A tyrosine in a loop of the target, a bacterial GIY-YIG domain-containing protein, lies between the strand and the helix at the centre of the binding site. The binder is a 124-residue nanobody. All structures and binding outcomes described here are computed, not measured.

Target sequence: MYFVYILANTRPTLYIGVTDNLYRRVMEHREGKIEGFTQKYHIHKLVHYEITPYINDAIEREKQLKNWKRAWKLKLIKETNPTLTDLFDQITD

Starting nanobody: EVQLLESGGGEVQPGGSLRLSCAASGFTFMLYGMSWYRQAPGKQREWVSTIVGNDYIKYAESVKGRFTISRDNAKNTLYLQMSSLRAEDTAVYYCATSKSRIYINPGLGKYDYWGQGTLVTVKP

Backbone model:
């Protein structure tokens, strides 16, 4: 199972990623264990995620979302999460 | 054309069990995720459960531990085994699927195809 996810900080600055383990990957971001952009800007709130069993669909979706304007990404997120609530508790077992 | 047909609804006493079925046709069933929704009289439709592939399964908190979603890809059929039924489970139950193989969780995504529904009545 593959996950395309969007993280945010309080501004919000958005980060898009793909993983085969959403819980572990989001935990690594929250703990600051992934060096780079999300660590530097404290981007760790899970605001959106999508699932598919197909790796190529996940990779293509990640590329699509990365190419979108910020306003389009926020519109997508707000269709299901209008207050930008952290969804981490929904992905915990 | 995509068709979804629910069955197995009926009247049951509190604490009882029912098994709902959703017969699917017009698409390659095994490639697509499937969901159950329900709508009680005077209420908005609410998500019940989602299955993607054979191993990604999620439930609404209100049914967790009581309902079990499953699928038989050889028979193109989705199931919902309901147990420990309560009066608040009374609703029309719908199955749904999407044109997309990418699914927004936790069940707040949009679905393109819906069945006509099957009524479940749990007597008070």
């Amino acid at each position: 199972m593959y996950f395309v996810y969007i993280l945010a900080n309080t501004r919000p600055t958005l980060y898009i990623g793909v993983t085969d383990n959403l819980y572990r990957r989001v935990m690594e971001h929250r703990e600051g264990k992934i060096e780079g952009f999300t660590q530097k800007y404290h981007i760790h709130k899970l605001v959106h995620y999508e699932i598919t069993p197909y790796i190529n669909d996940a990779i293509e979706r990640e590329k699509q979302l990365k190419n979108w304007k910020r306003a389009w990404k926020l519109k997508l997120i707000k269709e299901t999460n209008p207050t930008l609530t952290d969804l981490f508790d929904q992905i915990t077992d | 054309e995509v068709q979804l047909l629910e069955s197995g609804g009926g009247e049951v006493q509190p604490g009882g069990s029912l098994r709902l079925s959703c017969a699917a046709s017009g698409f390659t069933f095994m490639l697509y995720g499937m969901s159950w929704y329900r709508q009680a009289p005077g209420k908005q439709r609410e998500w019940v459960s989602t299955i993607v592939g054979n191993d990604y399964i999620k439930y609404a908190e209100s049914v967790k531990g009581r309902f079990t979603i499953s699928r038989d890809n050889a028979k193109n059929t989705l199931y919902l085994q309901m147990s420990s039924l309560r009066a608040e489970d009374t609703a029309v139950y719908y199955c749904a699927t999407s044109k997309s193989r990418i699914y927004i969780n936790p069940g707040l995504g949009k679905y393109d195809y819906w069945g006509q529904g099957t009524l479940v009545t749990v007597k008070p």

Numbering is sequential along each chain and follows no antibody scheme. The target's loop tyrosine, Tyr54, initially meets two of the nanobody's binding loops, CDR1 and CDR3. CDR3 also follows the target strand from His48 to Thr52 and reaches the helix at Asp57 and Arg61, while CDR2 covers target Met1, Phe3, Ile51 and Pro53. Each variant mutates the current lead, which is at first the starting nanobody.

## Variant 1

The predicted effect of Tyr56Arg on affinity is detrimental. In CDR2, Tyr56 rests against target Met1, Phe3 and Ile51, a nonpolar patch that probably suits an aromatic ring better than a charged group. The variant has no reliably modelled pose, so its contacts are unknown.

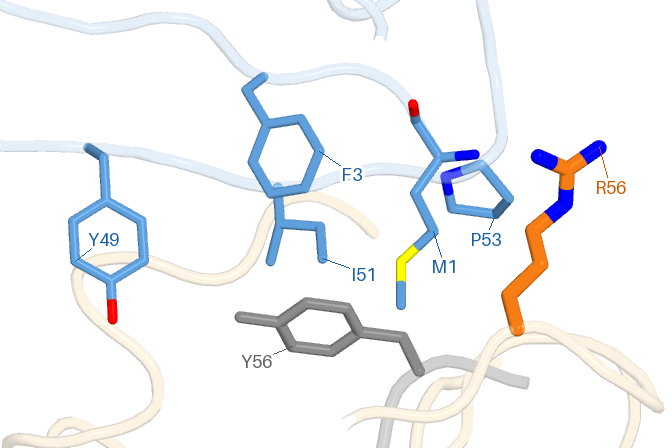
Tyr56Arg, with the old side chain in gray, the new one in orange, and target Met1, Phe3, Tyr49, Ile51 and Pro53 in blue. These views use one predicted model apiece and draw its polar contacts as dashes; some don't hold up in repeat predictions, and the text doesn't count them.

## Variant 2

Val52Met is expected to weaken the complex. Val52, also in CDR2, sits against target Met1, Ile51 and Pro53. Methionine is hydrophobic too, so its longer, unbranched shape may be the difficulty, although the pose is too uncertain to show this.

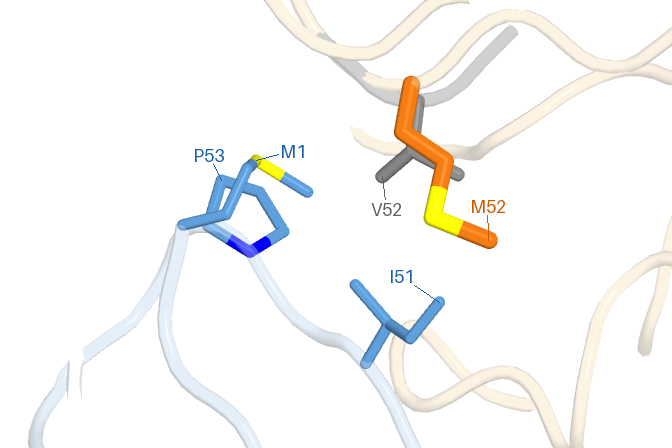
Val52Met beside target Met1, Ile51 and Pro53.

## Variant 3

Here Arg101Asn lowers predicted binding. Arg101 in CDR3 forms a salt bridge with target Asp57, lies against Tyr54 and makes a backbone hydrogen bond to Thr52. The variant cannot be placed with confidence, but a short, neutral asparagine would forfeit the charge pairing.

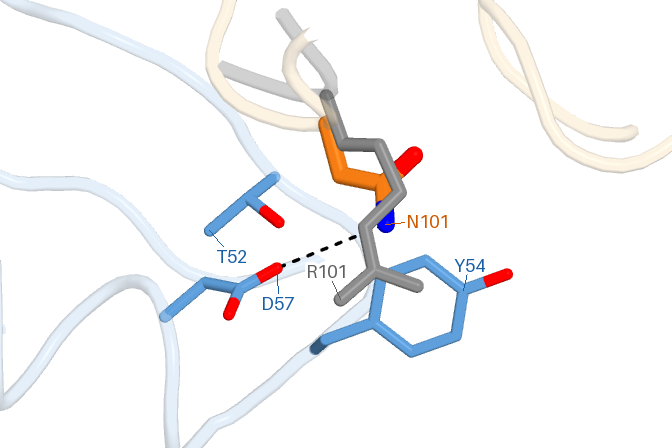
Arg101Asn beside target Thr52, Tyr54 and Asp57.

## Variant 4

After Arg101Gln + Tyr103His, predicted binding is greatly reduced, and no dependable pose emerges. Glutamine removes the charge facing target Asp57. Binder Tyr103 touches target Ile51 and shares a backbone hydrogen bond with it, which histidine could in principle keep. The two mutations' shares of the loss cannot be separated.

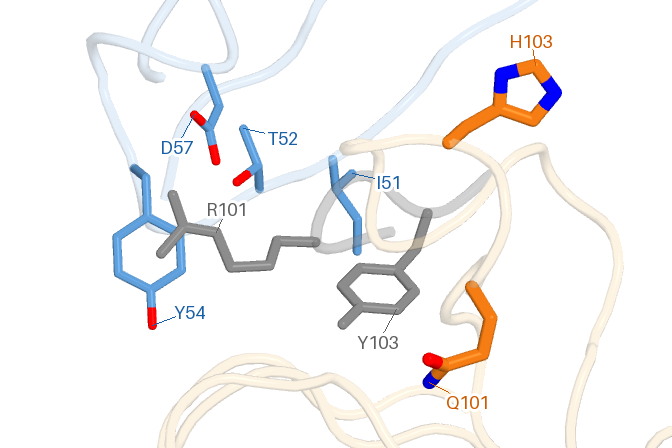
Arg101Gln + Tyr103His laid onto the current lead's pose, with target Ile51, Thr52, Tyr54 and Asp57.

## Variant 5

Applied to the current lead, Tyr56Thr is predicted to disfavor binding. Threonine keeps a hydroxyl but lacks the ring that spans target Met1, Phe3 and Ile51. Lost nonpolar coverage is a plausible cause, though the new contacts are unresolved.

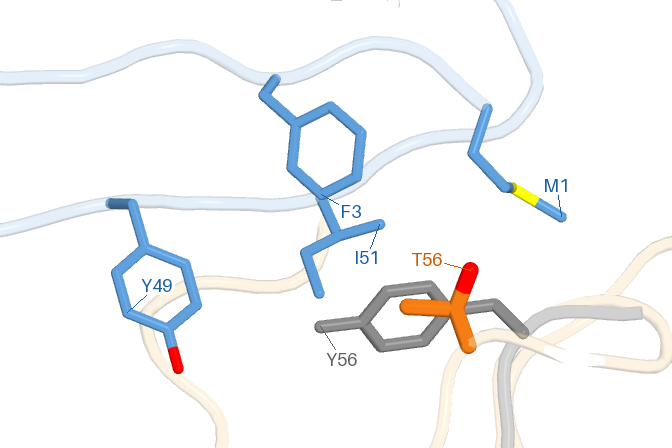
Tyr56Thr beside target Met1, Phe3, Tyr49 and Ile51.

## Variant 6

Asn105Asp has no appreciable expected effect on affinity. Asn105 in CDR3 leans on target Tyr49; aspartate keeps this contact and adds hydrogen bonding to the same residue, including a link between backbones. The cost of drawing a carboxylate out of water may offset the gain. The mutation is not kept.

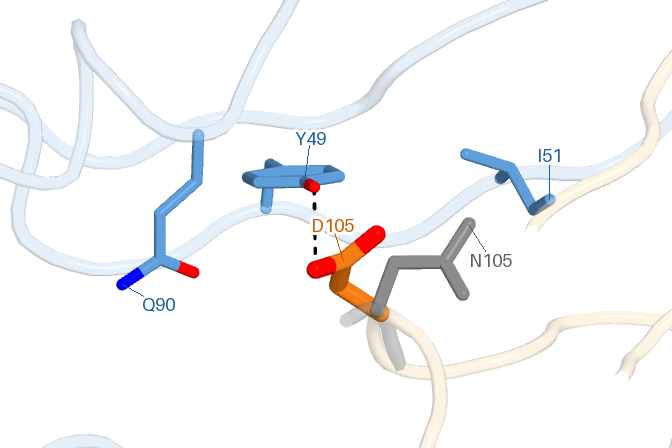
Asn105Asp beside target Tyr49, Ile51 and Gln90.

## Variant 7

Val52Tyr + Ile102Lys is expected to weaken the complex severely. A bulky ring replaces the valine against target Met1, Ile51 and Pro53, and a charge replaces the CDR3 isoleucine against target Glu50, Thr52, Asp57 and Arg61. With no trustworthy pose, this variant alone cannot show which matters more.

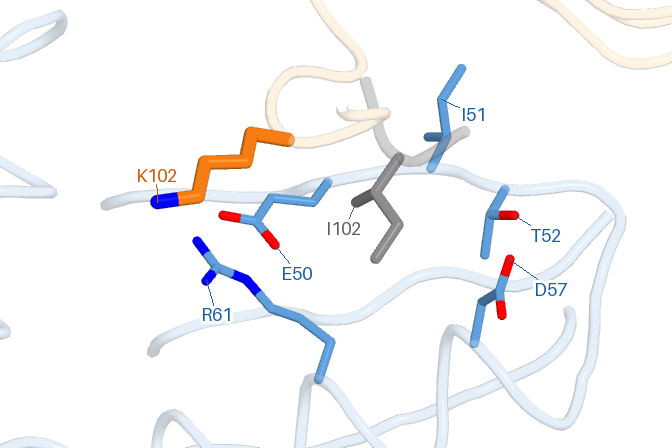
Ile102Lys from the double variant, laid onto the current lead's pose, with target Glu50, Thr52, Asp57 and Arg61.

## Variant 8

Here Ile102Lys alone sharply lowers predicted binding and leaves the pose undefined. It therefore suffices for a loss like the preceding one, while the effect of Val52Tyr stays unknown. Target Glu50 and Asp57 might seem to invite a lysine, but isoleucine probably fits against the carbon portions of these side chains, and target Arg61 could repel a positive charge.

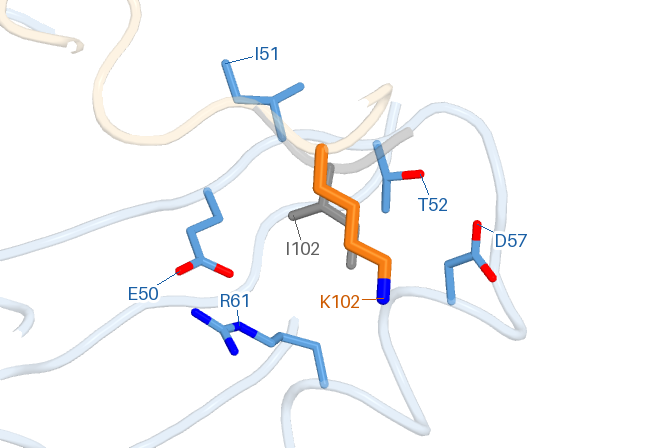
Ile102Lys beside target Glu50, Thr52, Asp57 and Arg61.

## Variant 9

After Tyr56Asp, computed binding is greatly reduced, with no credible pose. Aspartate is both short and charged, combining the likely drawbacks of threonine and arginine against target Met1, Phe3 and Ile51. This may be why it fares worse than either.

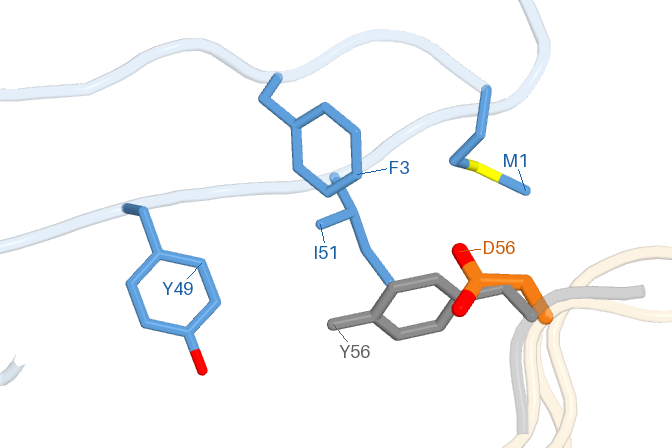
Tyr56Asp laid onto the current lead's pose, with target Met1, Phe3, Tyr49 and Ile51.

## Variant 10

Applied to the current lead, still the starting nanobody, Met30Ser favors predicted binding. Both side chains only graze target Tyr54 from this CDR1 position, so the contacts do not explain the gain. This variant becomes the current lead.

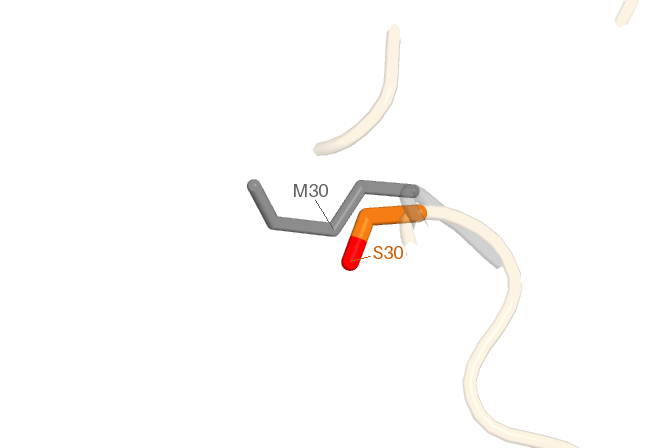
Met30Ser, with no target residue close enough to be drawn.

## Variant 11

The predicted effect of Lys58Asn + Tyr103Thr on affinity is beneficial. In CDR2, Lys58 only brushes target Asp93, whereas Asn58 hydrogen-bonds to the backbone of target Gln90. Binder Thr103 preserves the backbone pairing with target Ile51, which needs no aromatic ring.

Elsewhere, binder Leu108 gains contact with target Leu87. The binder also loses Leu31's backbone hydrogen bond to target Tyr54, Val52's contact with target Pro53 and Lys64's salt bridge with target Asp93. Neither mutation can be credited alone, and both are carried forward.

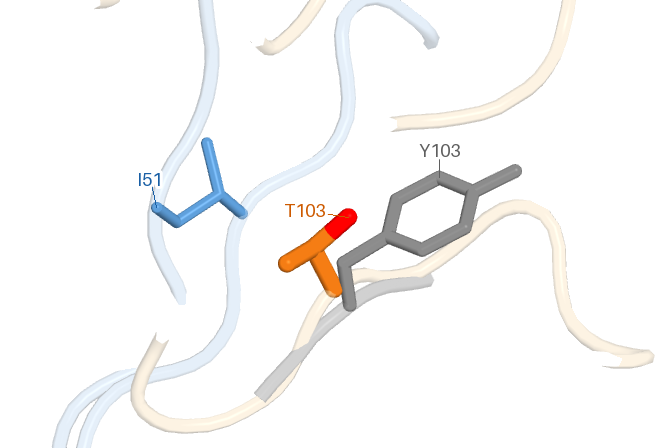
Tyr103Thr beside target Ile51.

## Variant 12

Arg101Trp + Pro106Ile is expected to weaken the complex greatly. Tryptophan cannot replace the salt bridge to target Asp57. Binder Pro106 nestles against target Tyr49 and Ile51, and its rigid ring may also help shape CDR3. Either change could be responsible, and the model gives no reliable pose.

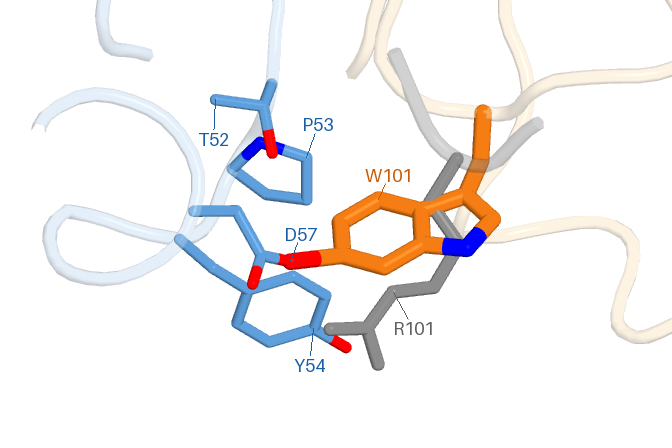
Arg101Trp beside target Thr52, Pro53, Tyr54 and Asp57.

## Variant 13

Here Val52Thr sharply lowers predicted binding. Threonine has nearly the shape of valine but exchanges a methyl group for a hydroxyl. Although the new pose is uncertain, the result suggests that a polar group is poorly tolerated where valine meets target Met1 and Ile51.

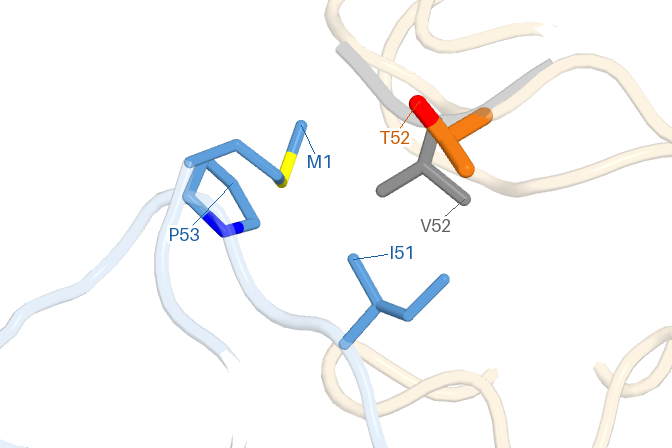
Val52Thr beside target Met1, Ile51 and Pro53.

## Variant 14

After Ile57His + Lys110Asn, modelled binding is reduced, and neither mutation is kept. Position 57 in CDR2 has no consistent target contact with either side chain. In CDR3, Lys110 skims target Glu79, and Asn110 skims both Glu79 and Thr80. These marginal contacts leave the loss unexplained.

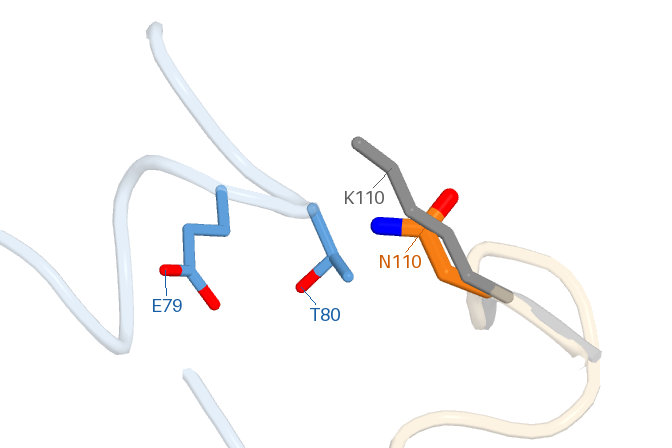
Lys110Asn beside target Glu79 and Thr80.

## Variant 15

Applied to the current lead, Leu31Asp is predicted to favor binding. Leu31 in CDR1 rests on target Tyr54, and aspartate keeps that contact while adding a hydrogen bond. A carboxylate is a good acceptor for a tyrosine hydroxyl, which plausibly accounts for the gain. The mutation joins the current lead.

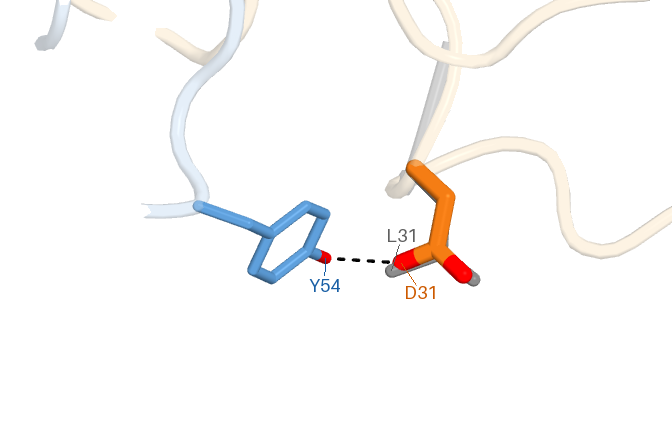
Leu31Asp beside target Tyr54.

## Variant 16

The predicted effect of Ile102Arg on affinity is strongly detrimental. Isoleucine fits among target Glu50, Thr52, Asp57 and Arg61, whereas the arginine variant has no convincing pose. As with lysine, a long, positive side chain appears unsuitable despite the acids nearby.

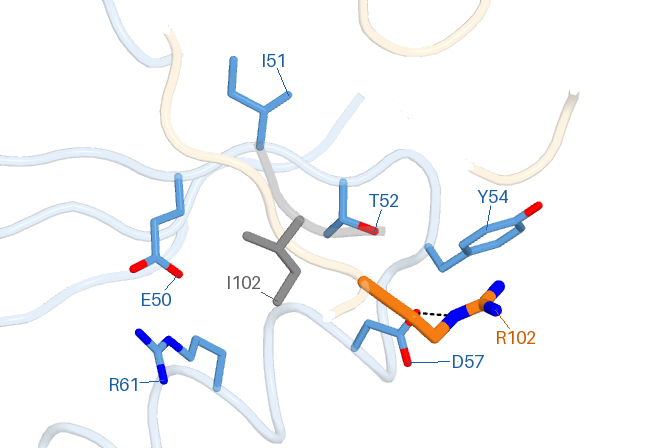
Ile102Arg beside target Glu50, Thr52, Asp57 and Arg61.

## Variant 17

Asp31Gly + Tyr56Asp is expected to weaken the complex severely. Glycine loses the hydrogen bond to target Tyr54 and scarcely reaches it. Binder Asp56 still touches target Met1, Phe3 and Ile51, but contact between a carboxylate and a nonpolar patch need not be favorable. Tyr56Asp alone causes a large predicted loss in variant 9 and probably contributes here; the cost of Asp31Gly is not isolated.

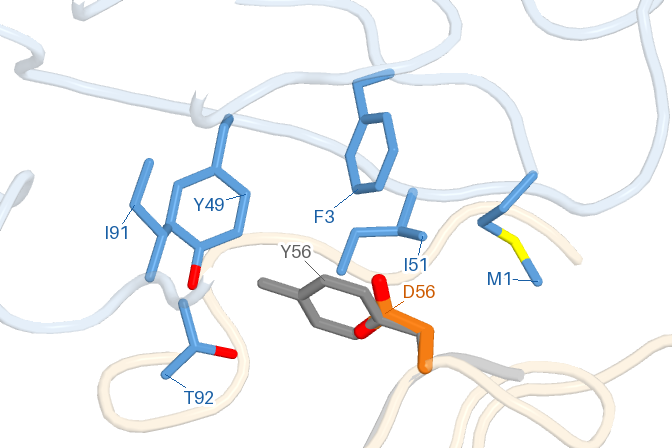
Tyr56Asp beside target Met1, Phe3, Tyr49, Ile51, Ile91 and Thr92.

## Variant 18

Here Asn105Val raises predicted binding. In the current lead, Asn105 pairs backbone to backbone with target Tyr49 and makes further hydrogen bonds to that backbone and to target Thr80. Valine keeps only the backbone pairing and adds packing against target Tyr49 and Leu87. Binder Asn58 loses its bond to target Gln90, and binder Leu108 its contact with target Leu87. The new hydrophobic contact appears to outweigh these losses, and the mutation is kept.

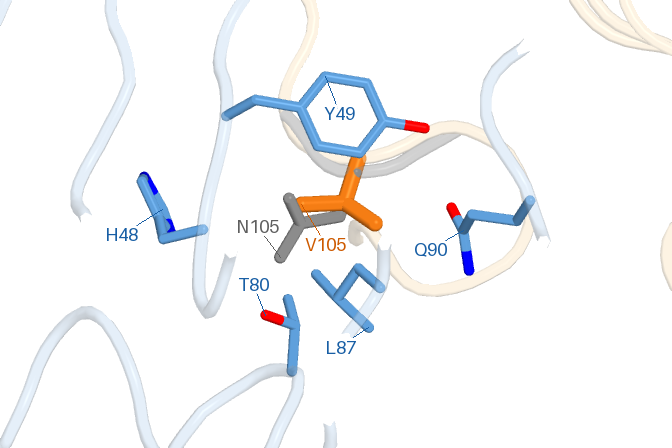
Asn105Val beside target His48, Tyr49, Thr80, Leu87 and Gln90.

## Final design

The best design overall carries Met30Ser + Leu31Asp + Lys58Asn + Tyr103Thr + Asn105Val. Its predicted binding is far better than that of the starting nanobody, and its interface is modelled with confidence.

Final nanobody: EVQLLESGGGEVQPGGSLRLSCAASGFTFSDYGMSWYRQAPGKQREWVSTIVGNDYINYAESVKGRFTISRDNAKNTLYLQMSSLRAEDTAVYYCATSKSRITIVPGLGKYDYWGQGTLVTVKP

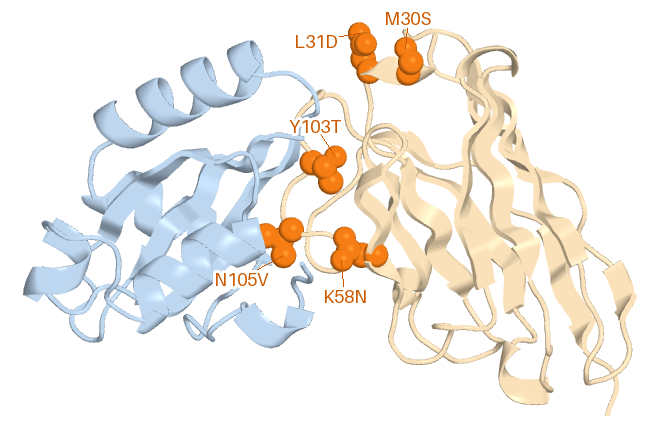
The final complex, with the target in pale blue, the binder in pale orange and the side chains that differ from the start as orange spheres.

## What the predictions favor

The predictions favor a CDR3 that pairs with the target strand through its backbone, joining binder Thr103 to target Ile51 and binder Val105 to target Tyr49. At position 105, valine reaching target Leu87 is preferred to asparagine or aspartate. Binder Ile104, Pro106 and Leu108 extend the packing over the strand and target Thr80.

Toward the target helix, they favor binder Arg101, paired with target Asp57, and hydrophobic Ile102. The target's Met1, Phe3 and Ile51 patch is best served by a compact, nonpolar Val52 and an aromatic Tyr56 on the binder, while target Tyr54 suits a hydrogen-bonding partner such as binder Asp31. Binder Ser30 and Asn58 are retained without a clear role in the final contacts.

On the binder, the predictions argue against a small or charged residue at 56, a longer or polar one at 52, loss of the positive charge at 101, and a long, positive side chain at 102.